Notebook: a nanobody on the helix and strands of a DUF1433 domain

A phenylalanine at the end of a helix gives this site its most distinctive feature: an aromatic side chain at the surface, beside strands lined mostly with small, polar residues. The target is a DUF1433 domain-containing protein from the Bacillus cereus group, and the binder is a nanobody. Every structure and every outcome here is a computer prediction; no assay stands behind any of them.

Target sequence: MTIIIIFFIGWCKNENNKEEEIINKAKEETIQYFKKTEGIDVTITDHEFGPKDFQTISISGYVTNDKTKEFTASVQYANNYHIGSISTTKNLELKN
Starting nanobody sequence: QVQLQESGGGLVQAGGSLRLSCAASGRISDNHEMAWFRQTPGKEREFVAAIEWSNGSILYADSVKGRLTISRGNAKNTVSLQMNVLKPDDTAVYYCAALALTVYRAKYYWGQGTQVTVSS

Predicted starting complex, target first:
Amino acid sequence: MTIIIIFFIGWCKNENNKEEEIINKAKEETIQYFKKTEGIDVTITDHEFGPKDFQTISISGYVTNDKTKEFTASVQYANNYHIGSISTTKNLELKN
Amino acid sequence: QVQLQESGGGLVQAGGSLRLSCAASGRISDNHEMAWFRQTPGKEREFVAAIEWSNGSILYADSVKGRLTISRGNAKNTVSLQMNVLKPDDTAVYYCAALALTVYRAKYYWGQGTQVTVSS
């Protein structure tokens, strides 16, 4: 019975690890986008999966050392983690 | 509040062309994407193409590159899908989609779909 219990625990961890991998990679791509494109260091605070068919995750955060400058980015995790769009507070203006 | 309406679907012979259009009505945010998905019976919706409105970035599914082209339409908040060299495998219901993003939430919208049928 112990082997069966270990197998079920392994299955549950594999499902969580897959979602966690998507989250971590989307966060990483968002950080790299802001650094490469805007020259801005950001801190990630939250994530939210969209409906399954959209295959999109939103990533939220703020400019490091200025929590009043907030953003949310859409990340198409099934399309090479492409950054789709970004919304910001008015005090955070992006070059692009 | 946002409604999407597709048009331009129909019956066409293989090798032919169709142009789909989708218009968004109501207030949509400046930071939005419009996209096309398609669905055949018994399968999940499949991504086809998307355009990010503010900067014009375009993304295609690998299966449609070179044959289908997404572009902004002539009217505000309108997208088109030019479909060339159509194959029977392109037969599907084509759905317009939009993602409107604010700092605090994402809103997702679907159109009702337009049928494209490609006969051999």

Residues are numbered sequentially along each chain, not by an antibody scheme. The phenylalanine is target Phe54. Around it lie Gly50, Pro51 and the acidic Asp53, and the neighbouring strands carry Thr72, Ala73, Ser74, Ser85 and Ser87. In the starting model, the nanobody's third loop (CDR3) supplies Ala97 and Tyr108 against Phe54, Leu101 and Val103 along the strands, and Tyr104 near target Glu70. Glu33 in the first loop (CDR1) and Glu52 in the second (CDR2) face the strand residues around Ser85.

1. The first design carries two CDR3 replacements, L99F and Y104F. Leu99 lies lightly against target Phe54, Thr56 and Ser74, while Tyr104 hydrogen-bonds to Glu70. Together the replacements are predicted to be severely damaging, and the starting design stays the best. The model gives no trustworthy placement for either new side chain. Phenylalanine lacks tyrosine's hydroxyl, so a lost polar contact at Glu70 may contribute, but the pair cannot be separated.

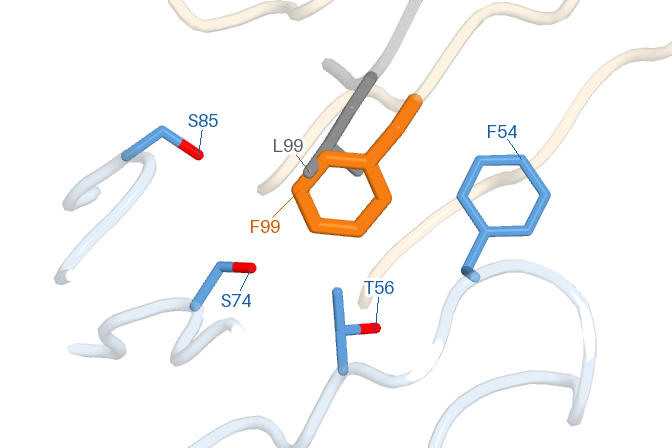
L99F, with the old side chain gray, the new one orange and target residues Phe54, Thr56, Ser74 and Ser85 in blue. These views use one predicted model apiece and draw its polar contacts as dashes; a bond that most other predictions lack is treated as absent in the text.

2. H32G changes a CDR1 residue that makes no lasting contact with the target. The design is predicted to bind more tightly, and H32G is carried forward. Gly32 only grazes target Ser85. Nearby, Glu52 gains a hydrogen bond to His82 and Phe37 settles against Asp53, while Glu33 loses its hydrogen bond to Gln76. Removing the bulky ring may let neighbouring side chains resettle, though the contacts do not prove it.

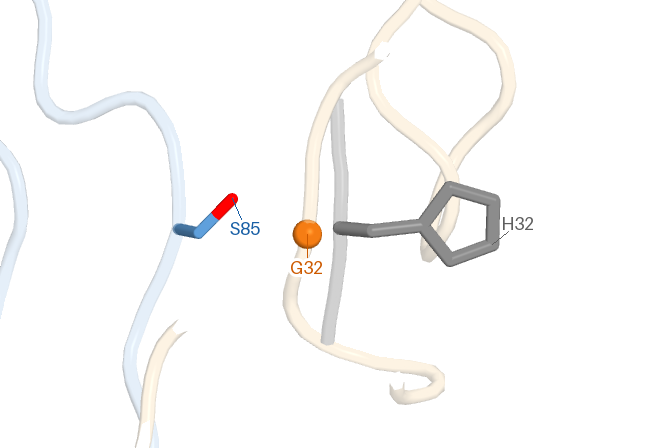
H32G beside target Ser85.

3. L101A shortens a CDR3 side chain that lies against target Thr72, Ala73, Ser85, Ile86 and Ser87. The predicted effect is strongly negative, so the best design so far is unchanged. The alanine version has no reliably modelled position, so its contacts cannot be read. The likely cost is hydrophobic surface: alanine keeps only a methyl group where leucine covers five residues.

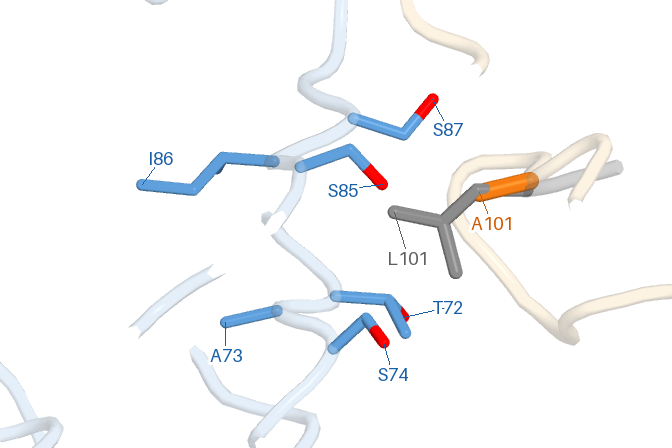
L101A with target Thr72, Ala73, Ser74, Ser85, Ile86 and Ser87.

4. Y108N replaces a CDR3 tyrosine that rests on target Gly50, Pro51 and Phe54. It is predicted to impair binding greatly and is not kept. The model is too uncertain to show where Asn108 goes. Asparagine is smaller, polar and not aromatic, so it is probably a poor substitute against proline and phenylalanine.

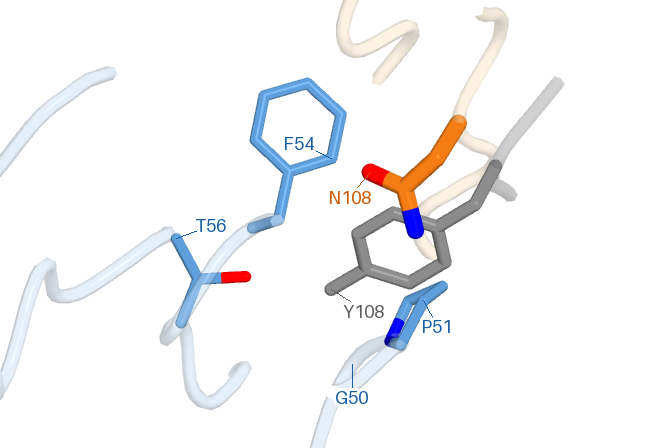
Y108N with target Gly50, Pro51, Phe54 and Thr56.

5. Y104T acts at a CDR3 tyrosine that, in the best design so far, makes only light contact with target Ser60, Glu70 and Thr72. The replacement is predicted to be tolerated, with binding about level, and is not carried forward. The backbone of Thr104 now hydrogen-bonds to Ser60 and Thr72, while Val103 loses a backbone hydrogen bond to Ser87. These changes may roughly offset each other.

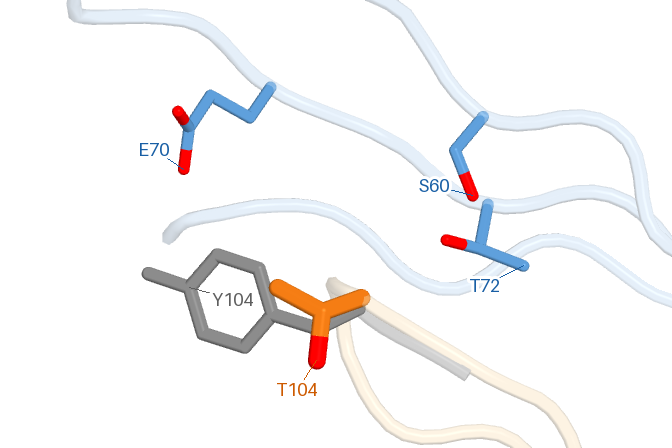
Y104T with target Ser60, Glu70 and Thr72.

6. This design combines E52H in CDR2 with Y108L in CDR3. Glu52 hydrogen-bonds to target Gln76 and His82 and lies against Gly84; Tyr108 covers Gly50, Pro51 and Phe54. The pair is predicted to diminish binding sharply, and neither replacement is kept. No dependable contacts emerge for His52 or Leu108. Leucine is hydrophobic but lacks the aromatic ring, which may matter at position 108; the share owed to E52H is unknown.

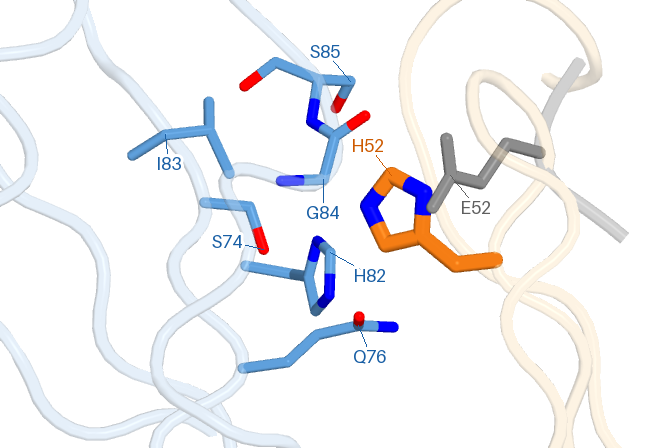
E52H with target Ser74, Gln76, His82, Ile83, Gly84 and Ser85.

7. S57N enlarges a CDR2 residue that has no settled contact with the target. It is predicted to be advantageous, and Asn57 joins Gly32 in the best design so far. The new side chain just reaches target His82. A longer polar group may suit this polar edge, but so light a contact explains little of the gain.

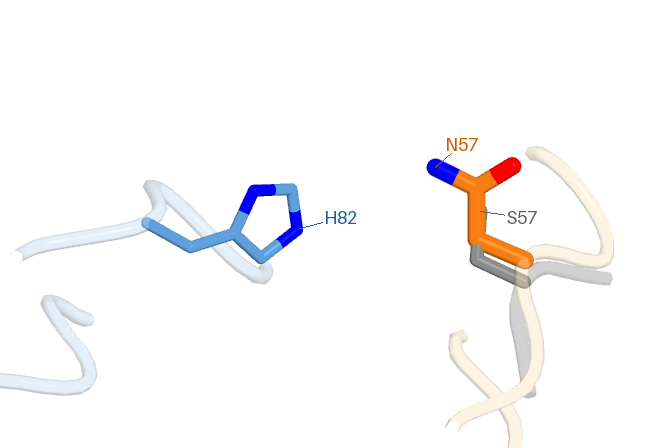
S57N beside target His82.

8. E33S in CDR1 is paired with T102P in CDR3. Glu33 hydrogen-bonds to target Ser74 and Ser85 and lies against Gly84; Thr102 lightly meets Thr72 and Ser87. The design is predicted to bind far more weakly, and the best design so far stands. Neither new residue has a credible modelled pose. Serine is too short to replace glutamate's reach, and proline restricts the backbone; either could be responsible.

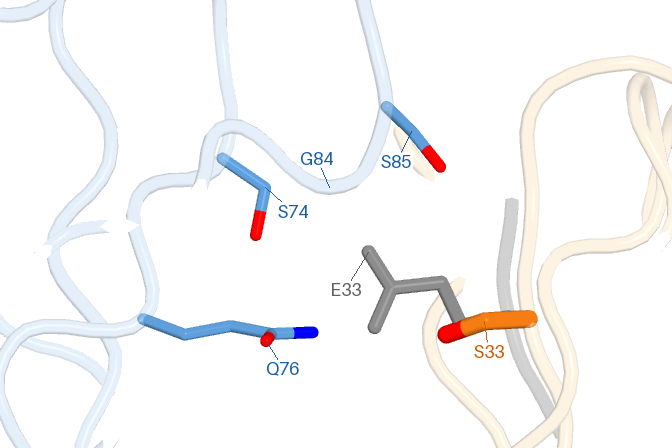
E33S with target Ser74, Gln76, Gly84 and Ser85.

9. Y104G removes the whole side chain of Tyr104, which here hydrogen-bonds to target Glu70. The predicted effect is negative, and the tyrosine stays. Gly104 makes a backbone hydrogen bond to Thr72, but neighbouring Val103 loses its own backbone hydrogen bonds to that residue. Glycine's flexibility may loosen this stretch of the loop, a cost that threonine at the same position would largely avoid.

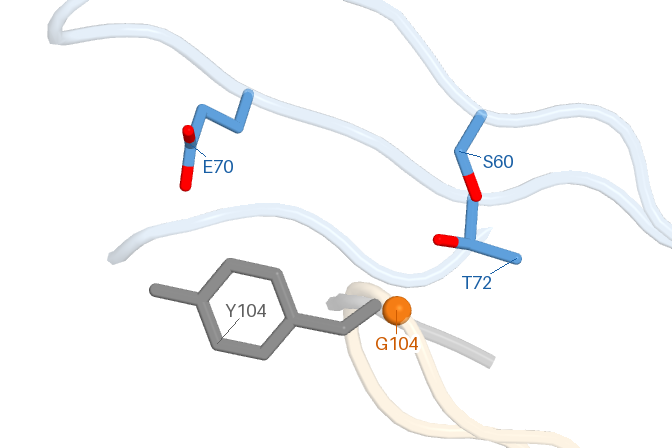
Y104G with target Ser60, Glu70 and Thr72.

10. V103A trims a CDR3 side chain that lies against target Glu70, Thr88 and Thr89, while its backbone hydrogen-bonds to Thr72 and Ser87. Binding is predicted to be essentially unchanged, so valine remains. Ala103 keeps the backbone hydrogen bonds and touches Thr88 and Thr89, but no longer Glu70. Tyr104 moves against Glu70 and Thr89, giving up its hydrogen bond to Glu70. The retained backbone bonds probably explain why the smaller side chain costs so little.

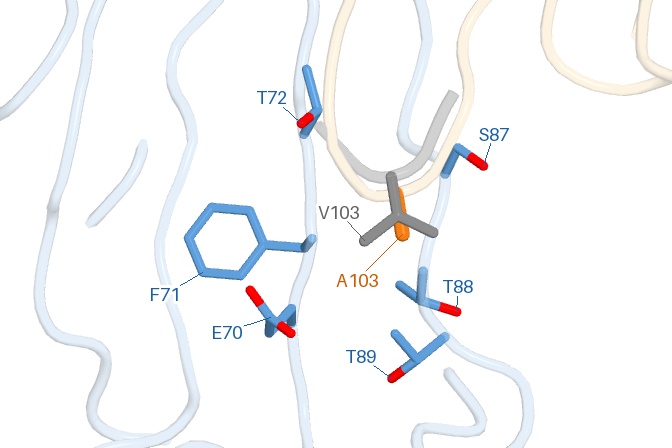
V103A with target Glu70, Phe71, Thr72, Ser87, Thr88 and Thr89.

11. R105Y replaces a CDR3 arginine that forms a salt bridge with target Glu48. It is predicted to be damaging, and Arg105 is retained. Tyr105 finds no stable partner on the target. Tyr108 gains a hydrogen bond to Thr56, but Glu33 loses one to Ser74 and Tyr104 loses one to Glu70. The simplest inference is that neutral tyrosine cannot replace arginine's charge pairing with glutamate.

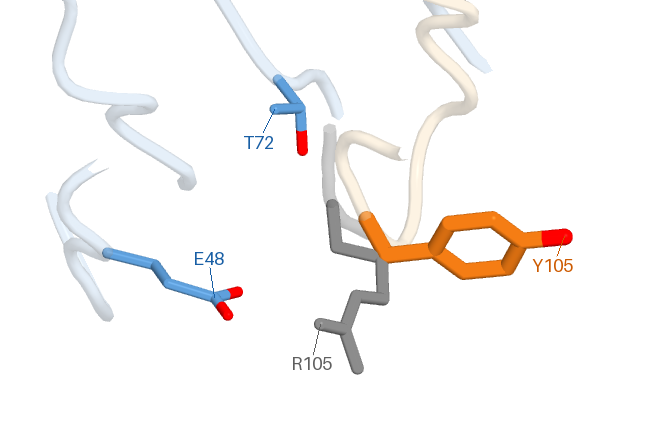
R105Y with target Glu48 and Thr72.

12. I28L in CDR1 and E52N in CDR2 are made together. Ile28 has no steady contact with the target, whereas Glu52 hydrogen-bonds to Gln76 and His82 and lies against Gly84. The pair is predicted to improve binding, and both replacements are carried forward. Leu28 remains without a target contact; the Asn52 side chain hydrogen-bonds to the backbone of Gly84. Arg45 exchanges its salt bridge with Asp53 for packing there and a backbone hydrogen bond to Gln55. Asparagine's neutral amide may suit the backbone near Gly84, but the gain belongs to the pair.

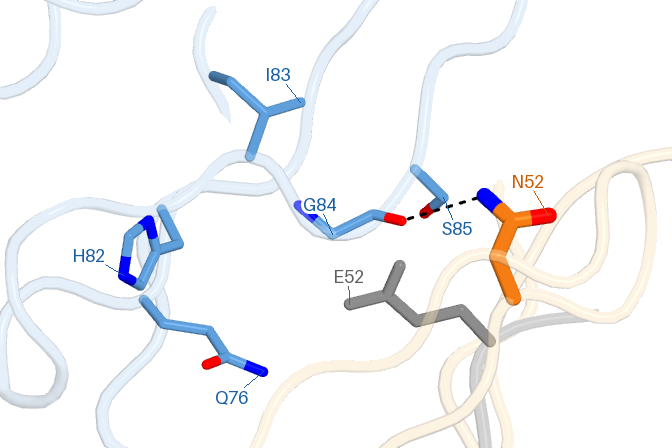
E52N with target Gln76, His82, Ile83, Gly84 and Ser85.

13. G32H in CDR1 accompanies L99M in CDR3. Gly32 skims target Ser85, and Leu99 lies against Phe54. The combination is predicted to impair binding severely and is dropped. His32 has no firm contact, while Met99 meets both Phe54 and Ser74. Asn52 loses its hydrogen bond to Gly84, and Glu33 loses one to Ser74. Bulk returning at position 32 may disturb these neighbours, but L99M could share the blame.

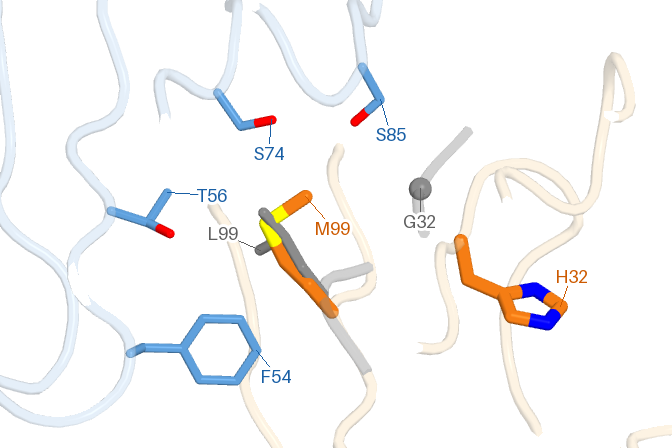
L99M and G32H with target Phe54, Thr56, Ser74 and Ser85.

14. Two CDR3 replacements, L101F and V103I, enlarge hydrophobic side chains. Leu101 covers target Thr72, Ala73, Ser85, Ile86 and Ser87; Val103 lies against Glu70, Phe71, Ser87, Thr88 and Thr89, with backbone hydrogen bonds to Thr72 and Ser87. The predicted effect is strongly negative, and both originals stay. The model cannot place the new residues with confidence. Extra bulk may fit poorly here, but which replacement does the harm is unresolved.

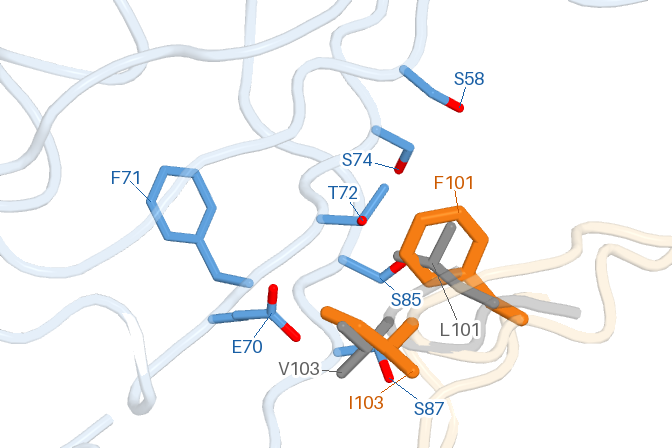
V103I and L101F with target Ser58, Glu70, Phe71, Thr72, Ser74, Ser85 and Ser87.

15. Y108N is made again, now in a background containing Leu28, Gly32, Asn52 and Asn57. Tyr108 here lies against target Gly50, Pro51, Phe54 and Thr56. The replacement is predicted to be highly damaging, and Tyr108 is kept. Asn108 again lacks a pose that can be interpreted. Loss of the broad aromatic surface remains the plausible reason, in this background as in the earlier one.

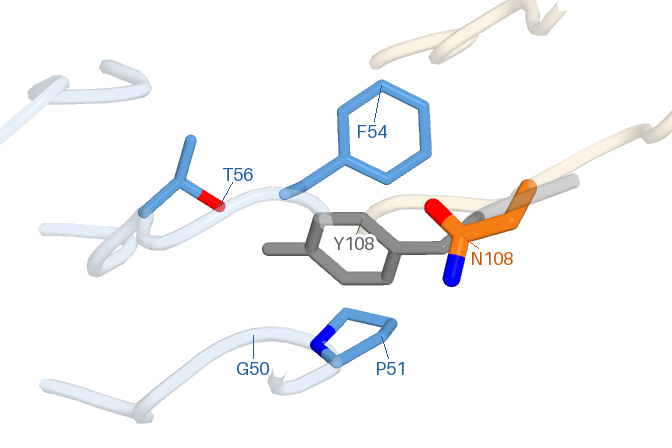
Y108N in the later background, with target Gly50, Pro51, Phe54 and Thr56.

16. L99Q puts a polar side chain where Leu99 lies against target Phe54. The design is predicted to bind much more weakly, so leucine stays. Gln99 hydrogen-bonds to Ser74 but gives up the contact with Phe54, and Glu33 loses its hydrogen bonds to Ser74 and Ser85. One new polar contact probably does not repay the lost hydrophobic one.

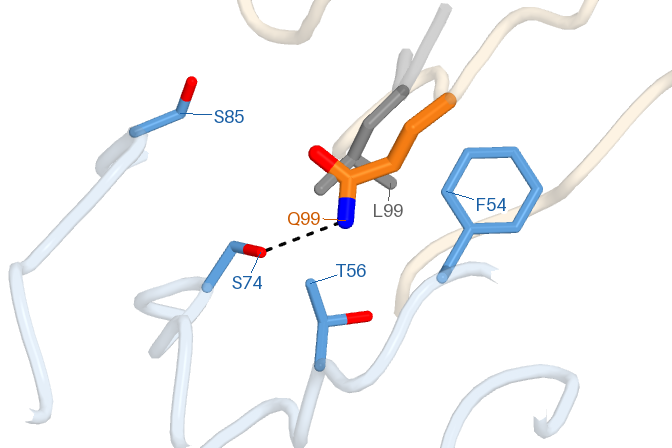
L99Q with target Phe54, Thr56, Ser74 and Ser85.

17. G32Y in CDR1 is joined by N52D in CDR2. Gly32 lightly touches target Ser85, and the Asn52 side chain hydrogen-bonds to the backbone of Gly84. Together they are predicted to diminish binding, and neither is adopted. Tyr32 has no lasting contact; Asp52 lies against Ser85 without the former hydrogen bond. Replacing a neutral amide with a negative charge may be unfavourable, though the large ring at position 32 may also contribute.

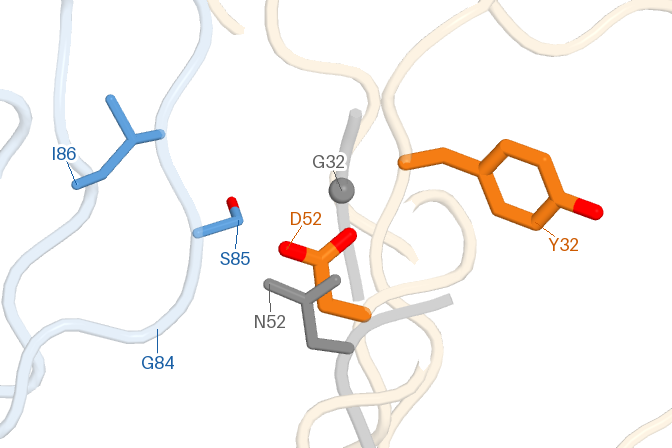
N52D and G32Y with target Gly84, Ser85 and Ile86.

The overall best design carries I28L, H32G, E52N and S57N, and is predicted to bind far more tightly than the starting nanobody.

Final nanobody sequence: QVQLQESGGGLVQAGGSLRLSCAASGRLSDNGEMAWFRQTPGKEREFVAAINWSNGNILYADSVKGRLTISRGNAKNTVSLQMNVLKPDDTAVYYCAALALTVYRAKYYWGQGTQVTVSS

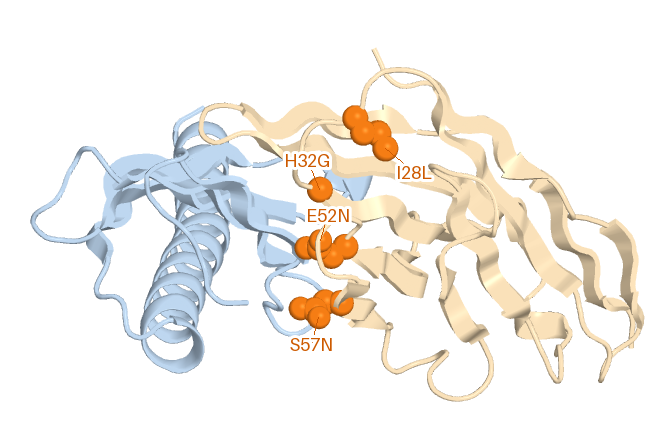
The whole final complex, with the target pale blue, the binder pale orange and the side chains that differ from the start shown as orange spheres.

What this target wants from a binder

The predictions favor a hydrophobic CDR3 core. Tyr108 should stay aromatic against target Gly50, Pro51 and Phe54: asparagine fails in two backgrounds, and leucine fails alongside E52H. Leu99 suits Phe54 better than polar glutamine; phenylalanine and methionine appear only in losing pairs, so their own effects are uncertain. Leu101 needs more bulk than alanine, while the larger phenylalanine is doubtful because it is tested only with V103I.

At position 103, the backbone hydrogen bonds to Thr72 and Ser87 seem to matter more than side-chain size, since alanine is tolerated. Position 104 accepts threonine but not glycine. Arg105 is favored for its positive charge opposite Glu48.

Around Ser85, the predictions favor glycine at position 32 and a neutral amide at position 52, although the evidence for Asn52 comes from paired changes. Asn57 is a useful polar addition near His82. Glu33 is worth keeping for its hydrogen bonds to Ser74 and Ser85, but its separate value is untested. The designs to avoid are those that strip hydrophobic cover from Phe54 and the strands, remove the positive charge facing Glu48, or restore a large ring at position 32.